# Antibody mutations against a DUF4258 domain protein

The target is a DUF4258 domain-containing protein from Planctomycetota. Its site consists of strands and adjoining loops from near both ends of the sequence, with hydrophobic side chains set among acidic ones. The binder is an antibody Fv, numbered sequentially along each chain. Every structure here, and every gain, loss or tie, is a computational estimate and not a measurement.

Target sequence: MPWYEFVWNDEIVNHLAEHGVTQDEFEDVLTNGDPDMAAQSRSSDRLIQFGETAEGRRLACVYEMIDDITVLPTTAYDID

Starting design: VH: EVQLQQSGAELVKPGASVKLSCTASGFTSTLKSIHWVKQRPEKGLEWIGRIYLKNGRTKYDPKFQDKATITADTSSNTAYLQLSSLTSEDTAVYYCAGDRDGYLEYWGQGTTLTVSS VL: DIQMTQSPASLSASVGETVTITCRASGNIYGTLAWYQQKQGKSPQLLVYNANKLADGVPSRFSGSGSGTQYSLKINSLQPEDFGSYYCQHYLTAPFTFGGGTKLEIK

A model of the two together, with the target as the first chain:
């Protein structure tokens, strides 16, 4: 289970809320996920962790690693 | 809330080492880290480093990497700052401070360290 | 490592005036910015966290703003108890550096 520190500001929180995704849901997907299974963008520092919430909601959580433990969330969306 | 109580003033000779303490009390289960901050009158506040209370991991400003060692005893809710090879440049007030979310919400009263021959 | 440039270094103002203190980060800190007040002979105290959130018990005449690399603390209608030193700090990644400070003095 990875040790993460999350950066949350109003812009990020409001953006996730536009997709109906809470901070807790985002953090759960990343902390319960396998970091080795995160997809990496070839054109950016963004990573994508796929996961499922306790309620069965399937999410793609998009983030950057600023350092070895610091996560900058960027967006999240449901996956069908 | 959380209260941070620091150890008393220290007067030490150049070349010696000193270990300062910071004990947390109150609703301490929410504390994530203890940070140490140096203040000389002319230089303002300087961040030295922090220790994560959950796992004992530390981070330091590179300027203090060879000067400072931060430890903690979670059973006593106490963090320590050890300063080695003391010089007159180490004379300062040292604060401990606690965070939950990165910003320093709780501050100790400060410990004055004087390094003098 | 991110450096914080705080200005002005000192400021004189009268009770009732409005003042603004600024901090510039050498890189984007994504709103991970706090402001602290330190009165003479006392420990610092948190005023603002996450750039614009007031800490508990802080009067509403204080406000923080900014994003990216530029941040400000505004104090409306200065009171006698507001004189002292002010510091910004980022907490994005270590080292969590402070600004150089602003000494707010009575005119």
């Amino acid at each position: 289970m990875p040790w993460y520190e999350f950066v949350w500001n109003d812009e990020i929180v409001n953006h996730l809320a536009e997709h109906g995704v809470t901070q807790d849901e985002f953090e759960d997907v990343l902390t319960n996920g396998d970091p080795d299974m995160a997809a990496q963008s070839r054109s950016s520092d963004r990573l994508i962790q796929f996961g499922e919430t306790a309620e069965g909601r399937r999410l793609a959580c998009v983030y950057e690693m600023i350092d070895d433990i610091t996560v900058l969330p960027t967006t999240a969306y449901d996956i069908d | 809330e959380v209260q941070l109580q620091q150890s008393g003033a220290e007067l030490v000779k150049p070349g010696a080492s000193v270990k300062l303490s910071c004990t947390a009390s109150g609703f301490t289960s929410t504390l994530k880290s203890i940070h140490w901050v140096k203040q000389r009158p002319e230089k303002g506040l300087e961040w030295i480093g922090r220790i994560y209370l959950k796992n004992g991991r530390t981070k330091y400003d590179p300027k203090f990497q060879d000067k400072a060692t931060i430890t903690a005893d979670t059973s006593s809710n106490t963090a320590y700052l050890q300063l080695s090879s003391l010089t007159s440049e180490d004379t300062a007030v040292y604060y401990c401070a606690g965070d939950r979310d990165g910003y320093l919400e709780y501050w100790g009263q400060g410990t004055t360290l004087t390094v003098s021959s | 490592d991110i450096q914080m440039t705080q200005s002005p270094a000192s400021l004189s103002a009268s009770v009732g005036e409005t003042v603004t203190i600024t901090c510039r980060a050498s890189g984007n800190i994504y709103g991970t910015l706090a402001w602290y007040q330190q009165k003479q002979g006392k420990s610092p105290q948190l005023l603002v966290y996450n750039a614009n959130k007031l800490a508990d018990g802080v009067p509403s005449r204080f406000s923080g703003s900014g994003s990216g690399t530029q941040y400000s603390l505004k104090i409306n209608s200065l009171q006698p108890e507001d004189f002292g030193s002010y510091y910004c700090q980022h907490y994005l990644t270590a080292p969590f550096t402070f600004g150089g400070g602003t000494k707010l003095e009575i005119k």

At the start, the heavy chain meets target W3, E5 and D68, while the light chain meets target V7, N9, D10, I66, D67, T70 and L72. Each step mutates the reference, meaning the best design so far, and is compared with it.

## 1. Heavy position 52

If heavy Y is changed to R at position 52, binding is likely to be much poorer. In the reference, this CDR-H2 tyrosine rests against target W3. The variant has no reliable pose, so its contacts are unknown, but a flexible, charged side chain may be a poor substitute for a ring beside tryptophan.

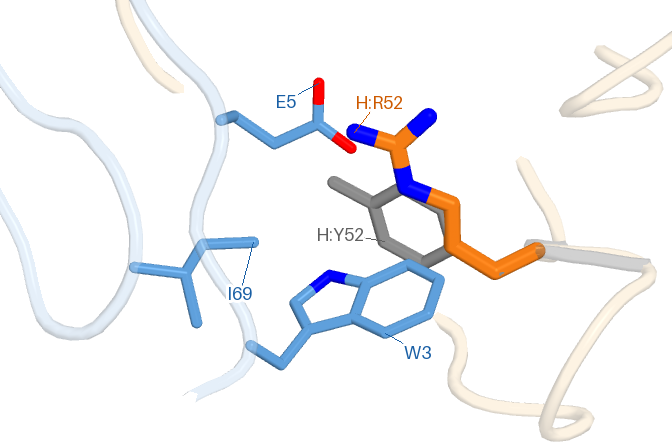
Heavy Y to R at position 52 is overlaid on the reference pose, with the old side chain gray, the new one orange and target W3, E5 and I69 blue. Here and below, any dashes link polar atoms that lie close in one sampled model; a bond that most other predictions lack is treated as absent in the text.

## 2. Heavy position 32

Predicted binding strength for heavy K to S at position 32 is far lower than for the reference. The CDR-H1 lysine lies along target E5 and forms a salt bridge with it. Serine has neither the charge nor the reach, which probably explains why the variant cannot be placed with confidence.

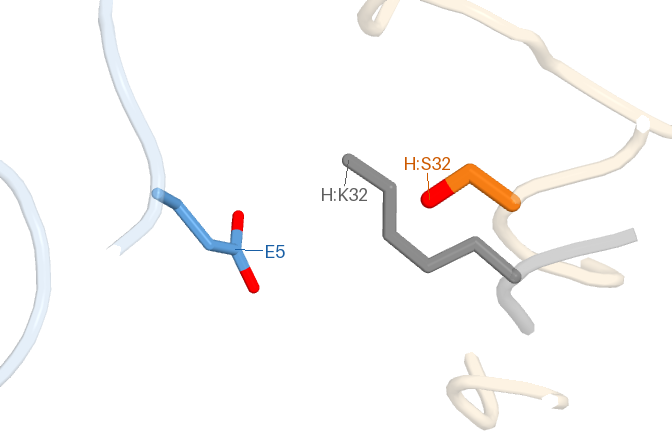
Heavy K to S at position 32 is shown with target E5.

## 3. Heavy position 52

When heavy Y to G at position 52 is introduced, modelled binding declines. Glycine removes the ring that meets target W3, and the pose becomes uncertain. The loss is smaller than with arginine, suggesting that an empty space costs less here than an ill-suited side chain.

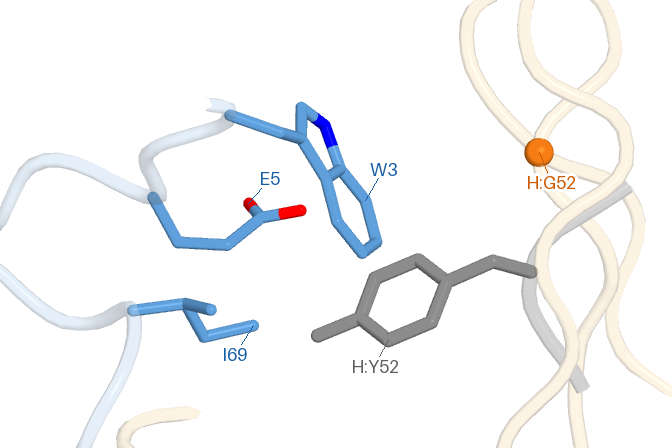
Heavy Y to G at position 52 is shown with target W3, E5 and I69.

## 4. Light position 92

Binding with light L to M at position 92 is predicted to worsen sharply. This CDR-L3 leucine nestles against target V7 and I66. Methionine is also hydrophobic, yet gives no dependable pose, so leucine's branched shape may matter as well as its nonpolar character.

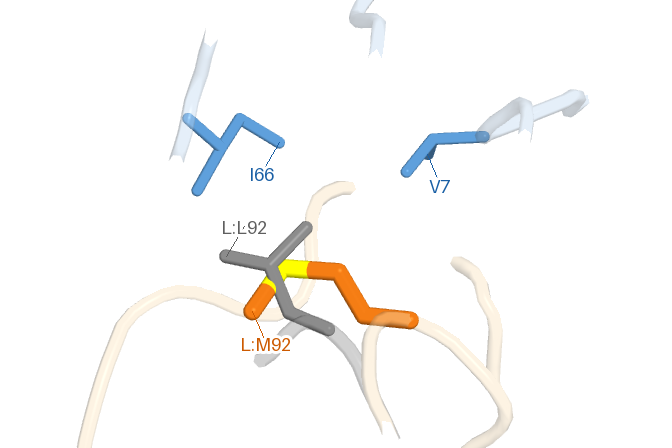
Light L to M at position 92 is shown with target V7 and I66.

## 5. Light position 92

If light L becomes Y at position 92, binding is likely to be far weaker. A large ring with a polar tip replaces the leucine on target V7 and I66, and no clear binding mode emerges. The patch may be too tight for it.

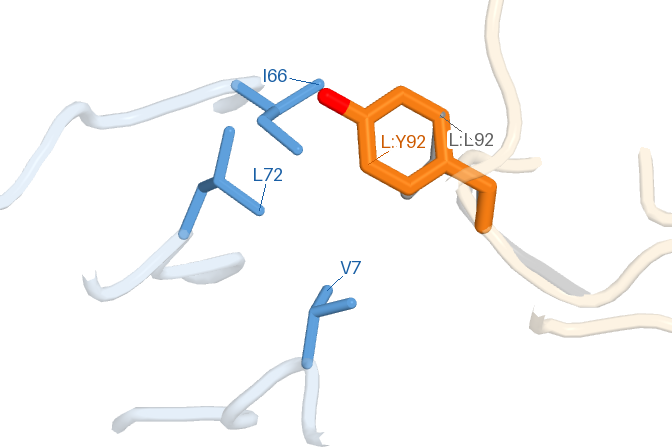
Light L to Y at position 92 is overlaid on the reference pose near target V7, I66 and L72.

## 6. Light position 30

Computed binding strength for light Y to P at position 30 is well below that of the reference. The CDR-L1 tyrosine covers target I66 and L72 and makes a backbone hydrogen bond to target N9. Proline removes the aromatic ring and constrains the loop, and either change could account for the unresolved pose.

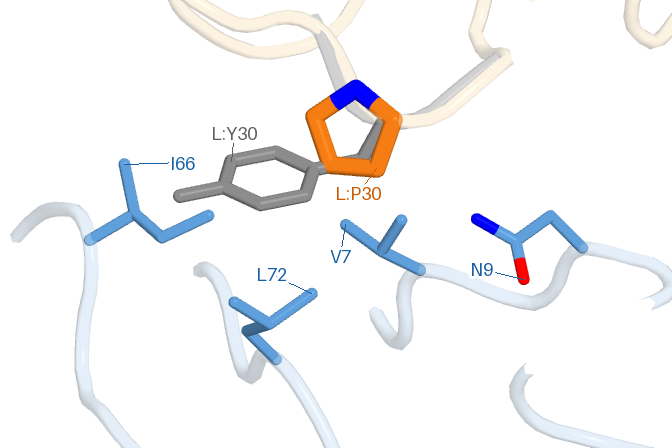
Light Y to P at position 30 is overlaid on the reference pose near target V7, N9, I66 and L72.

## 7. Heavy positions 52 and 54

When heavy Y to K at position 52 and heavy K to F at position 54 are introduced together, predicted binding drops steeply. Both original residues touch target W3, and the variant's placement is unreliable. The result fits the other losses of the ring at 52, although the phenylalanine may also contribute.

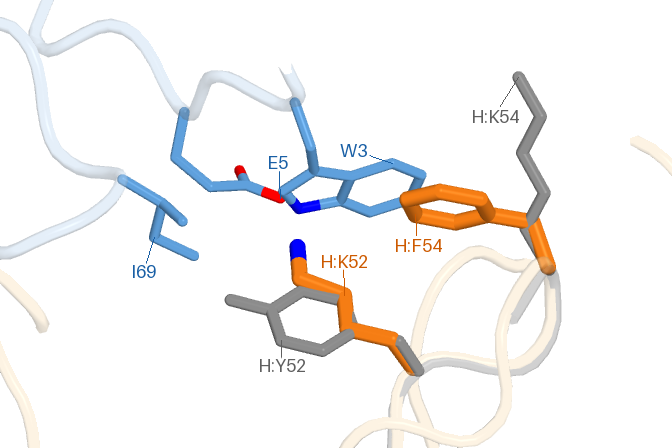
Heavy Y to K at position 52 and K to F at position 54 are overlaid on the reference pose near target W3, E5 and I69.

## 8. Heavy position 55 and light position 53

Binding with heavy N to T at position 55 and light K to N at position 53 is expected to worsen greatly. Heavy N55 only grazes target W3, whereas light K53, in CDR-L2, forms a salt bridge with target D10. Losing that charge pair is a plausible cause, but the pose is uncertain and neither mutation is tested alone.

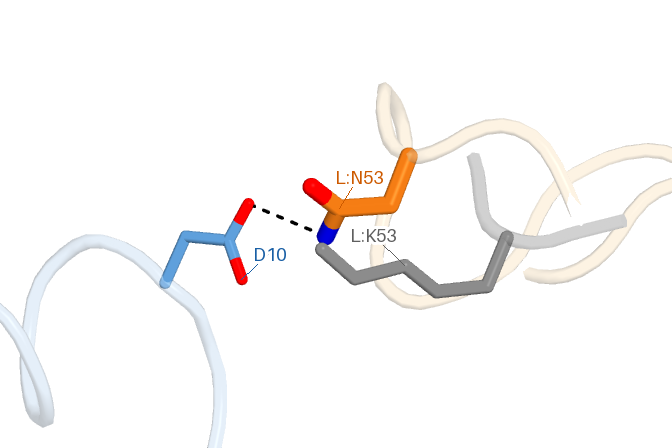
Light K to N at position 53 is shown with target D10.

## 9. Heavy position 101 and light position 32

If heavy D to N at position 101 is combined with light T to F at position 32, binding is likely to be much poorer. Heavy D101 has no stable target contact, and light T32 just brushes target V7. The variant lacks a trustworthy pose, and these sparse contacts do not explain the loss.

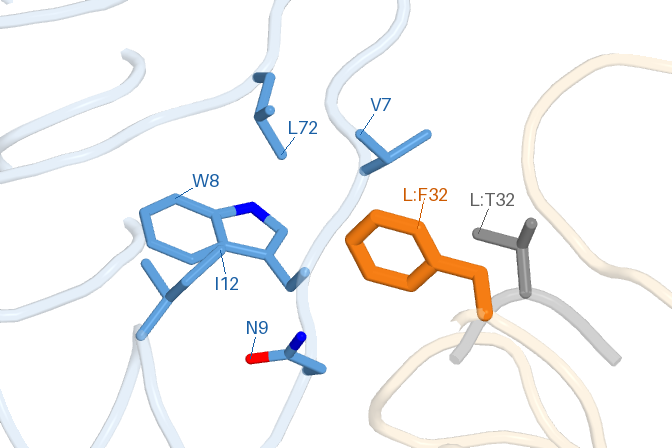
Light T to F at position 32 is shown with target V7, W8, N9, I12 and L72.

## 10. Light positions 31 and 92

Predicted binding strength for light G to K at position 31 with light L to S at position 92 is far below the reference. Light G31 sits at the fringe of target N9, and the variant finds no convincing pose. Serine offers little hydrophobic cover for target V7 and I66, though a long side chain in place of glycine could also be disruptive.

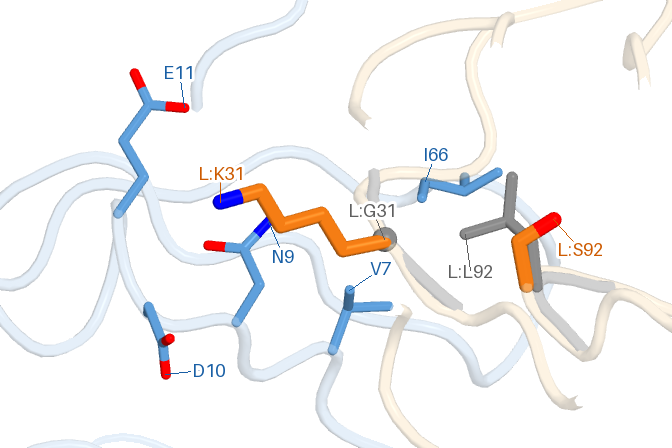
Light G to K at position 31 and L to S at position 92 are overlaid on the reference pose near target V7, N9, D10, E11 and I66.

## 11. Light positions 92 and 93

When light L to P at position 92 and light T to I at position 93 are introduced, modelled binding falls heavily. In the reference, these neighbours together cover target V7, I66, D67 and T70. With the pose in doubt, the lost leucine, a distorted CDR-L3 and the bulkier isoleucine are all possible causes.

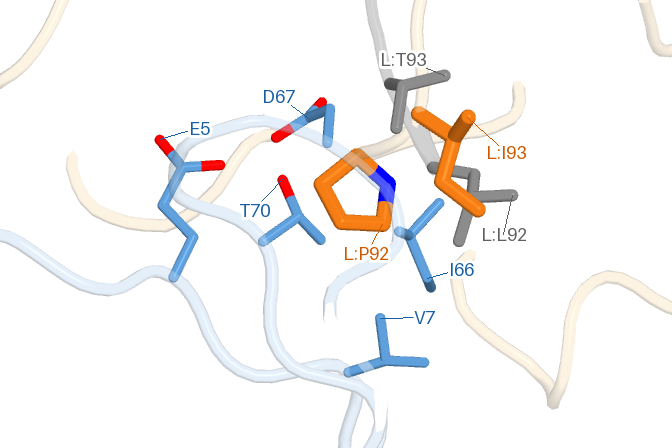
Light L to P at position 92 and T to I at position 93 are shown with target E5, V7, I66, D67 and T70.

## 12. Light position 93

Binding with light T to A at position 93 is predicted to improve. Threonine presses against target I66, D67 and T70, while alanine only skims them. Less contact does not in itself explain a gain, but a smaller side chain may let the loop settle more comfortably. This variant becomes the reference.

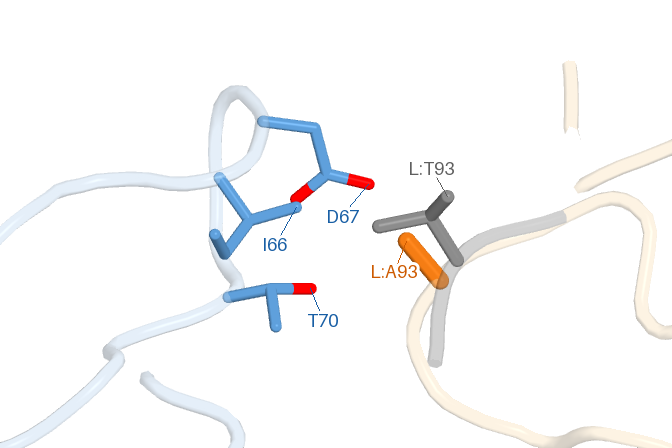
Light T to A at position 93 is shown with target I66, D67 and T70.

## 13. Heavy position 52

If heavy Y to R at position 52 is made in the new reference, binding is again likely to be far poorer. The tyrosine now leans on target E5, with which arginine could in principle pair, yet the variant has no credible pose. Opposite charge apparently cannot make up for the ring.

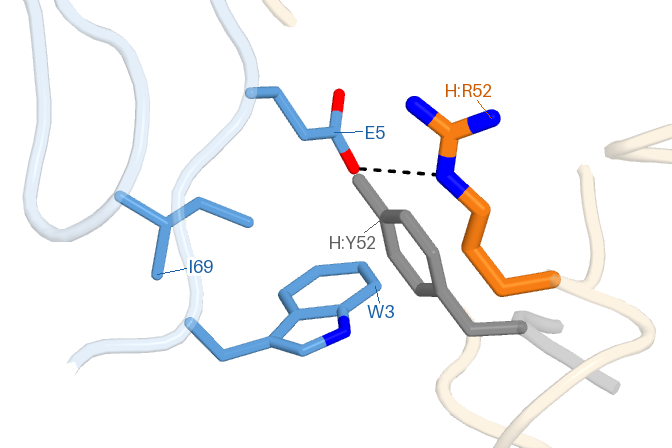
Heavy Y to R at position 52 is shown with target W3, E5 and I69.

## 14. Heavy position 57

Computed binding strength for heavy R to K at position 57 is about level with the reference. Either side chain lies against target W3, and heavy N55 also gains contact with that tryptophan. The two long, positive residues seem interchangeable here, and the mutation is not kept.

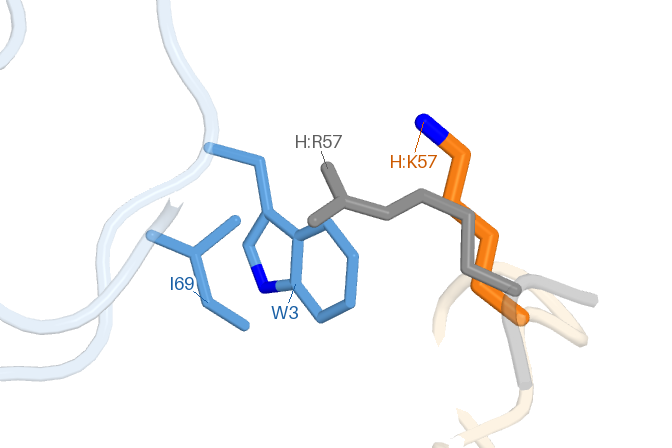
Heavy R to K at position 57 is shown with target W3 and I69.

## 15. Heavy position 52

When heavy Y to W at position 52 is introduced, predicted binding improves. Where tyrosine rests on target E5, tryptophan spans target W3, E5 and I69 and hydrogen-bonds to E5. Heavy R50 also gains a salt bridge with E5. The indole probably suits this mixed surface because it pairs a broad nonpolar face with a hydrogen-bond donor. The mutation is carried forward.

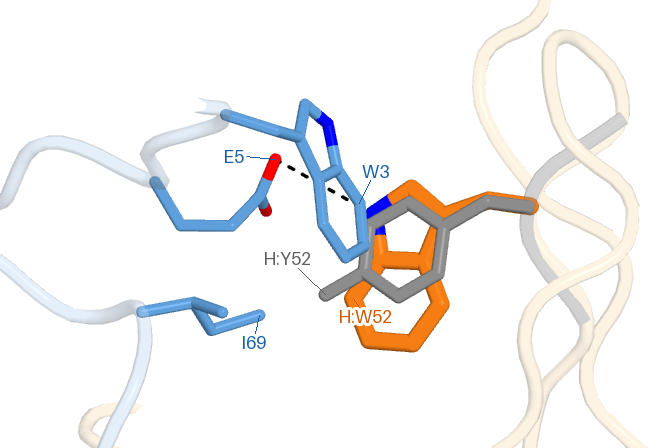
Heavy Y to W at position 52 is shown with target W3, E5 and I69.

## 16. Light position 52

Binding with light N to K at position 52 is expected to hold. The asparagine makes glancing contact with target D10, and the lysine makes no lasting target contact. A positive charge that finds no partner appears to add little, and the reference is unchanged.

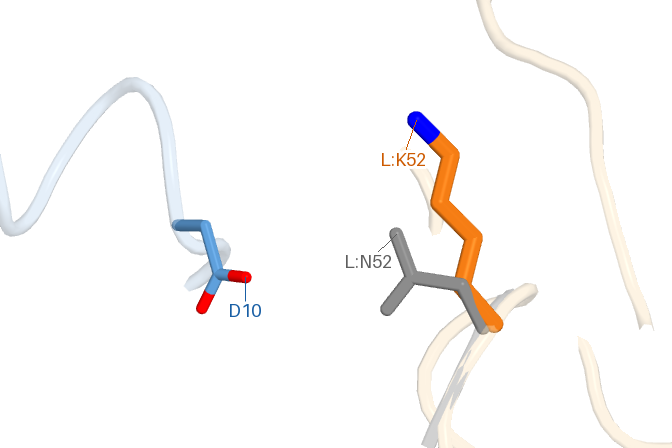
Light N to K at position 52 is shown with target D10.

## 17. Heavy positions 57 and 102

If heavy R to L at position 57 and heavy G to K at position 102 are made together, binding is likely to be better. Leucine keeps the arginine's contact with target W3, and heavy K54 and N55 come into contact with it too. In CDR-H3, where glycine has no steady contact, lysine reaches along target E5 and hydrogen-bonds to the backbone of target F6.

Lysine's length and terminal amine suit an acidic spot with exposed backbone, but this step cannot separate the two mutations. Both enter the reference.

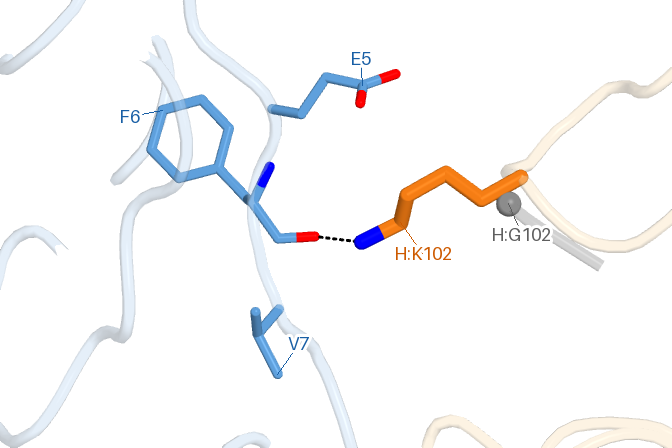
Heavy G to K at position 102 is shown with target E5, F6 and V7.

## 18. Heavy position 57 and light position 55

Predicted binding strength for heavy L to R at position 57 with light A to E at position 55 is about equal to the reference. Arginine meets target W3 as leucine does, and neither residue at light 55 engages the target. This hints that heavy K102 supplies the previous gain, although the light mutation prevents a clean test. Neither change is kept.

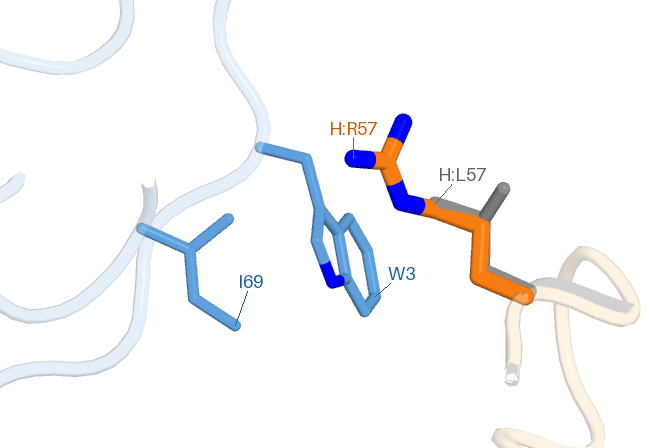
Heavy L to R at position 57 is shown with target W3 and I69.

## The final design

The best design comes from step 17. It carries light T to A at position 93, and heavy Y to W at position 52, R to L at position 57 and G to K at position 102. Its predicted binding is far better than at the start, and its interface is modelled with confidence.

Final design: VH: EVQLQQSGAELVKPGASVKLSCTASGFTSTLKSIHWVKQRPEKGLEWIGRIWLKNGLTKYDPKFQDKATITADTSSNTAYLQLSSLTSEDTAVYYCAGDRDKYLEYWGQGTTLTVSS VL: DIQMTQSPASLSASVGETVTITCRASGNIYGTLAWYQQKQGKSPQLLVYNANKLADGVPSRFSGSGSGTQYSLKINSLQPEDFGSYYCQHYLAAPFTFGGGTKLEIK

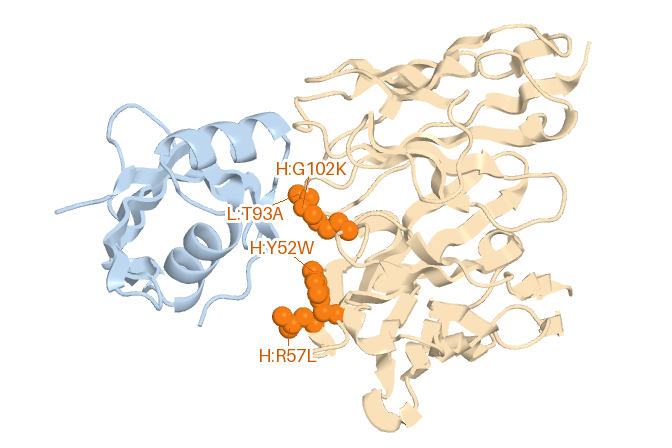
The final complex is shown with the target in pale blue, the binder in pale orange and the side chains that differ from the start as orange spheres.

## What this target wants from a binder

The predictions favor a large aromatic at heavy 52, with tryptophan the best of those tried, bridging target W3, E5 and I69. Heavy K54, N55 and L57 also surround W3, and position 57 appears to accept leucine, arginine or lysine.

They also favor positive side chains that actually reach the target's acids. Heavy K32, R50 and K102 gather at E5, with K102 also bonding to the F6 backbone. Heavy K59 pairs with target D68, and light K53 with target D10.

On the light chain, the modelled preference is for leucine at 92 against target V7 and I66, a small residue at 93, and tyrosine at 30 beside target N9 and L72. The computed results argue against glycine or a positive residue at heavy 52, serine at heavy 32, proline at light 30 and replacing light L92, even with methionine. Extra charge that makes no target contact brings no predicted benefit.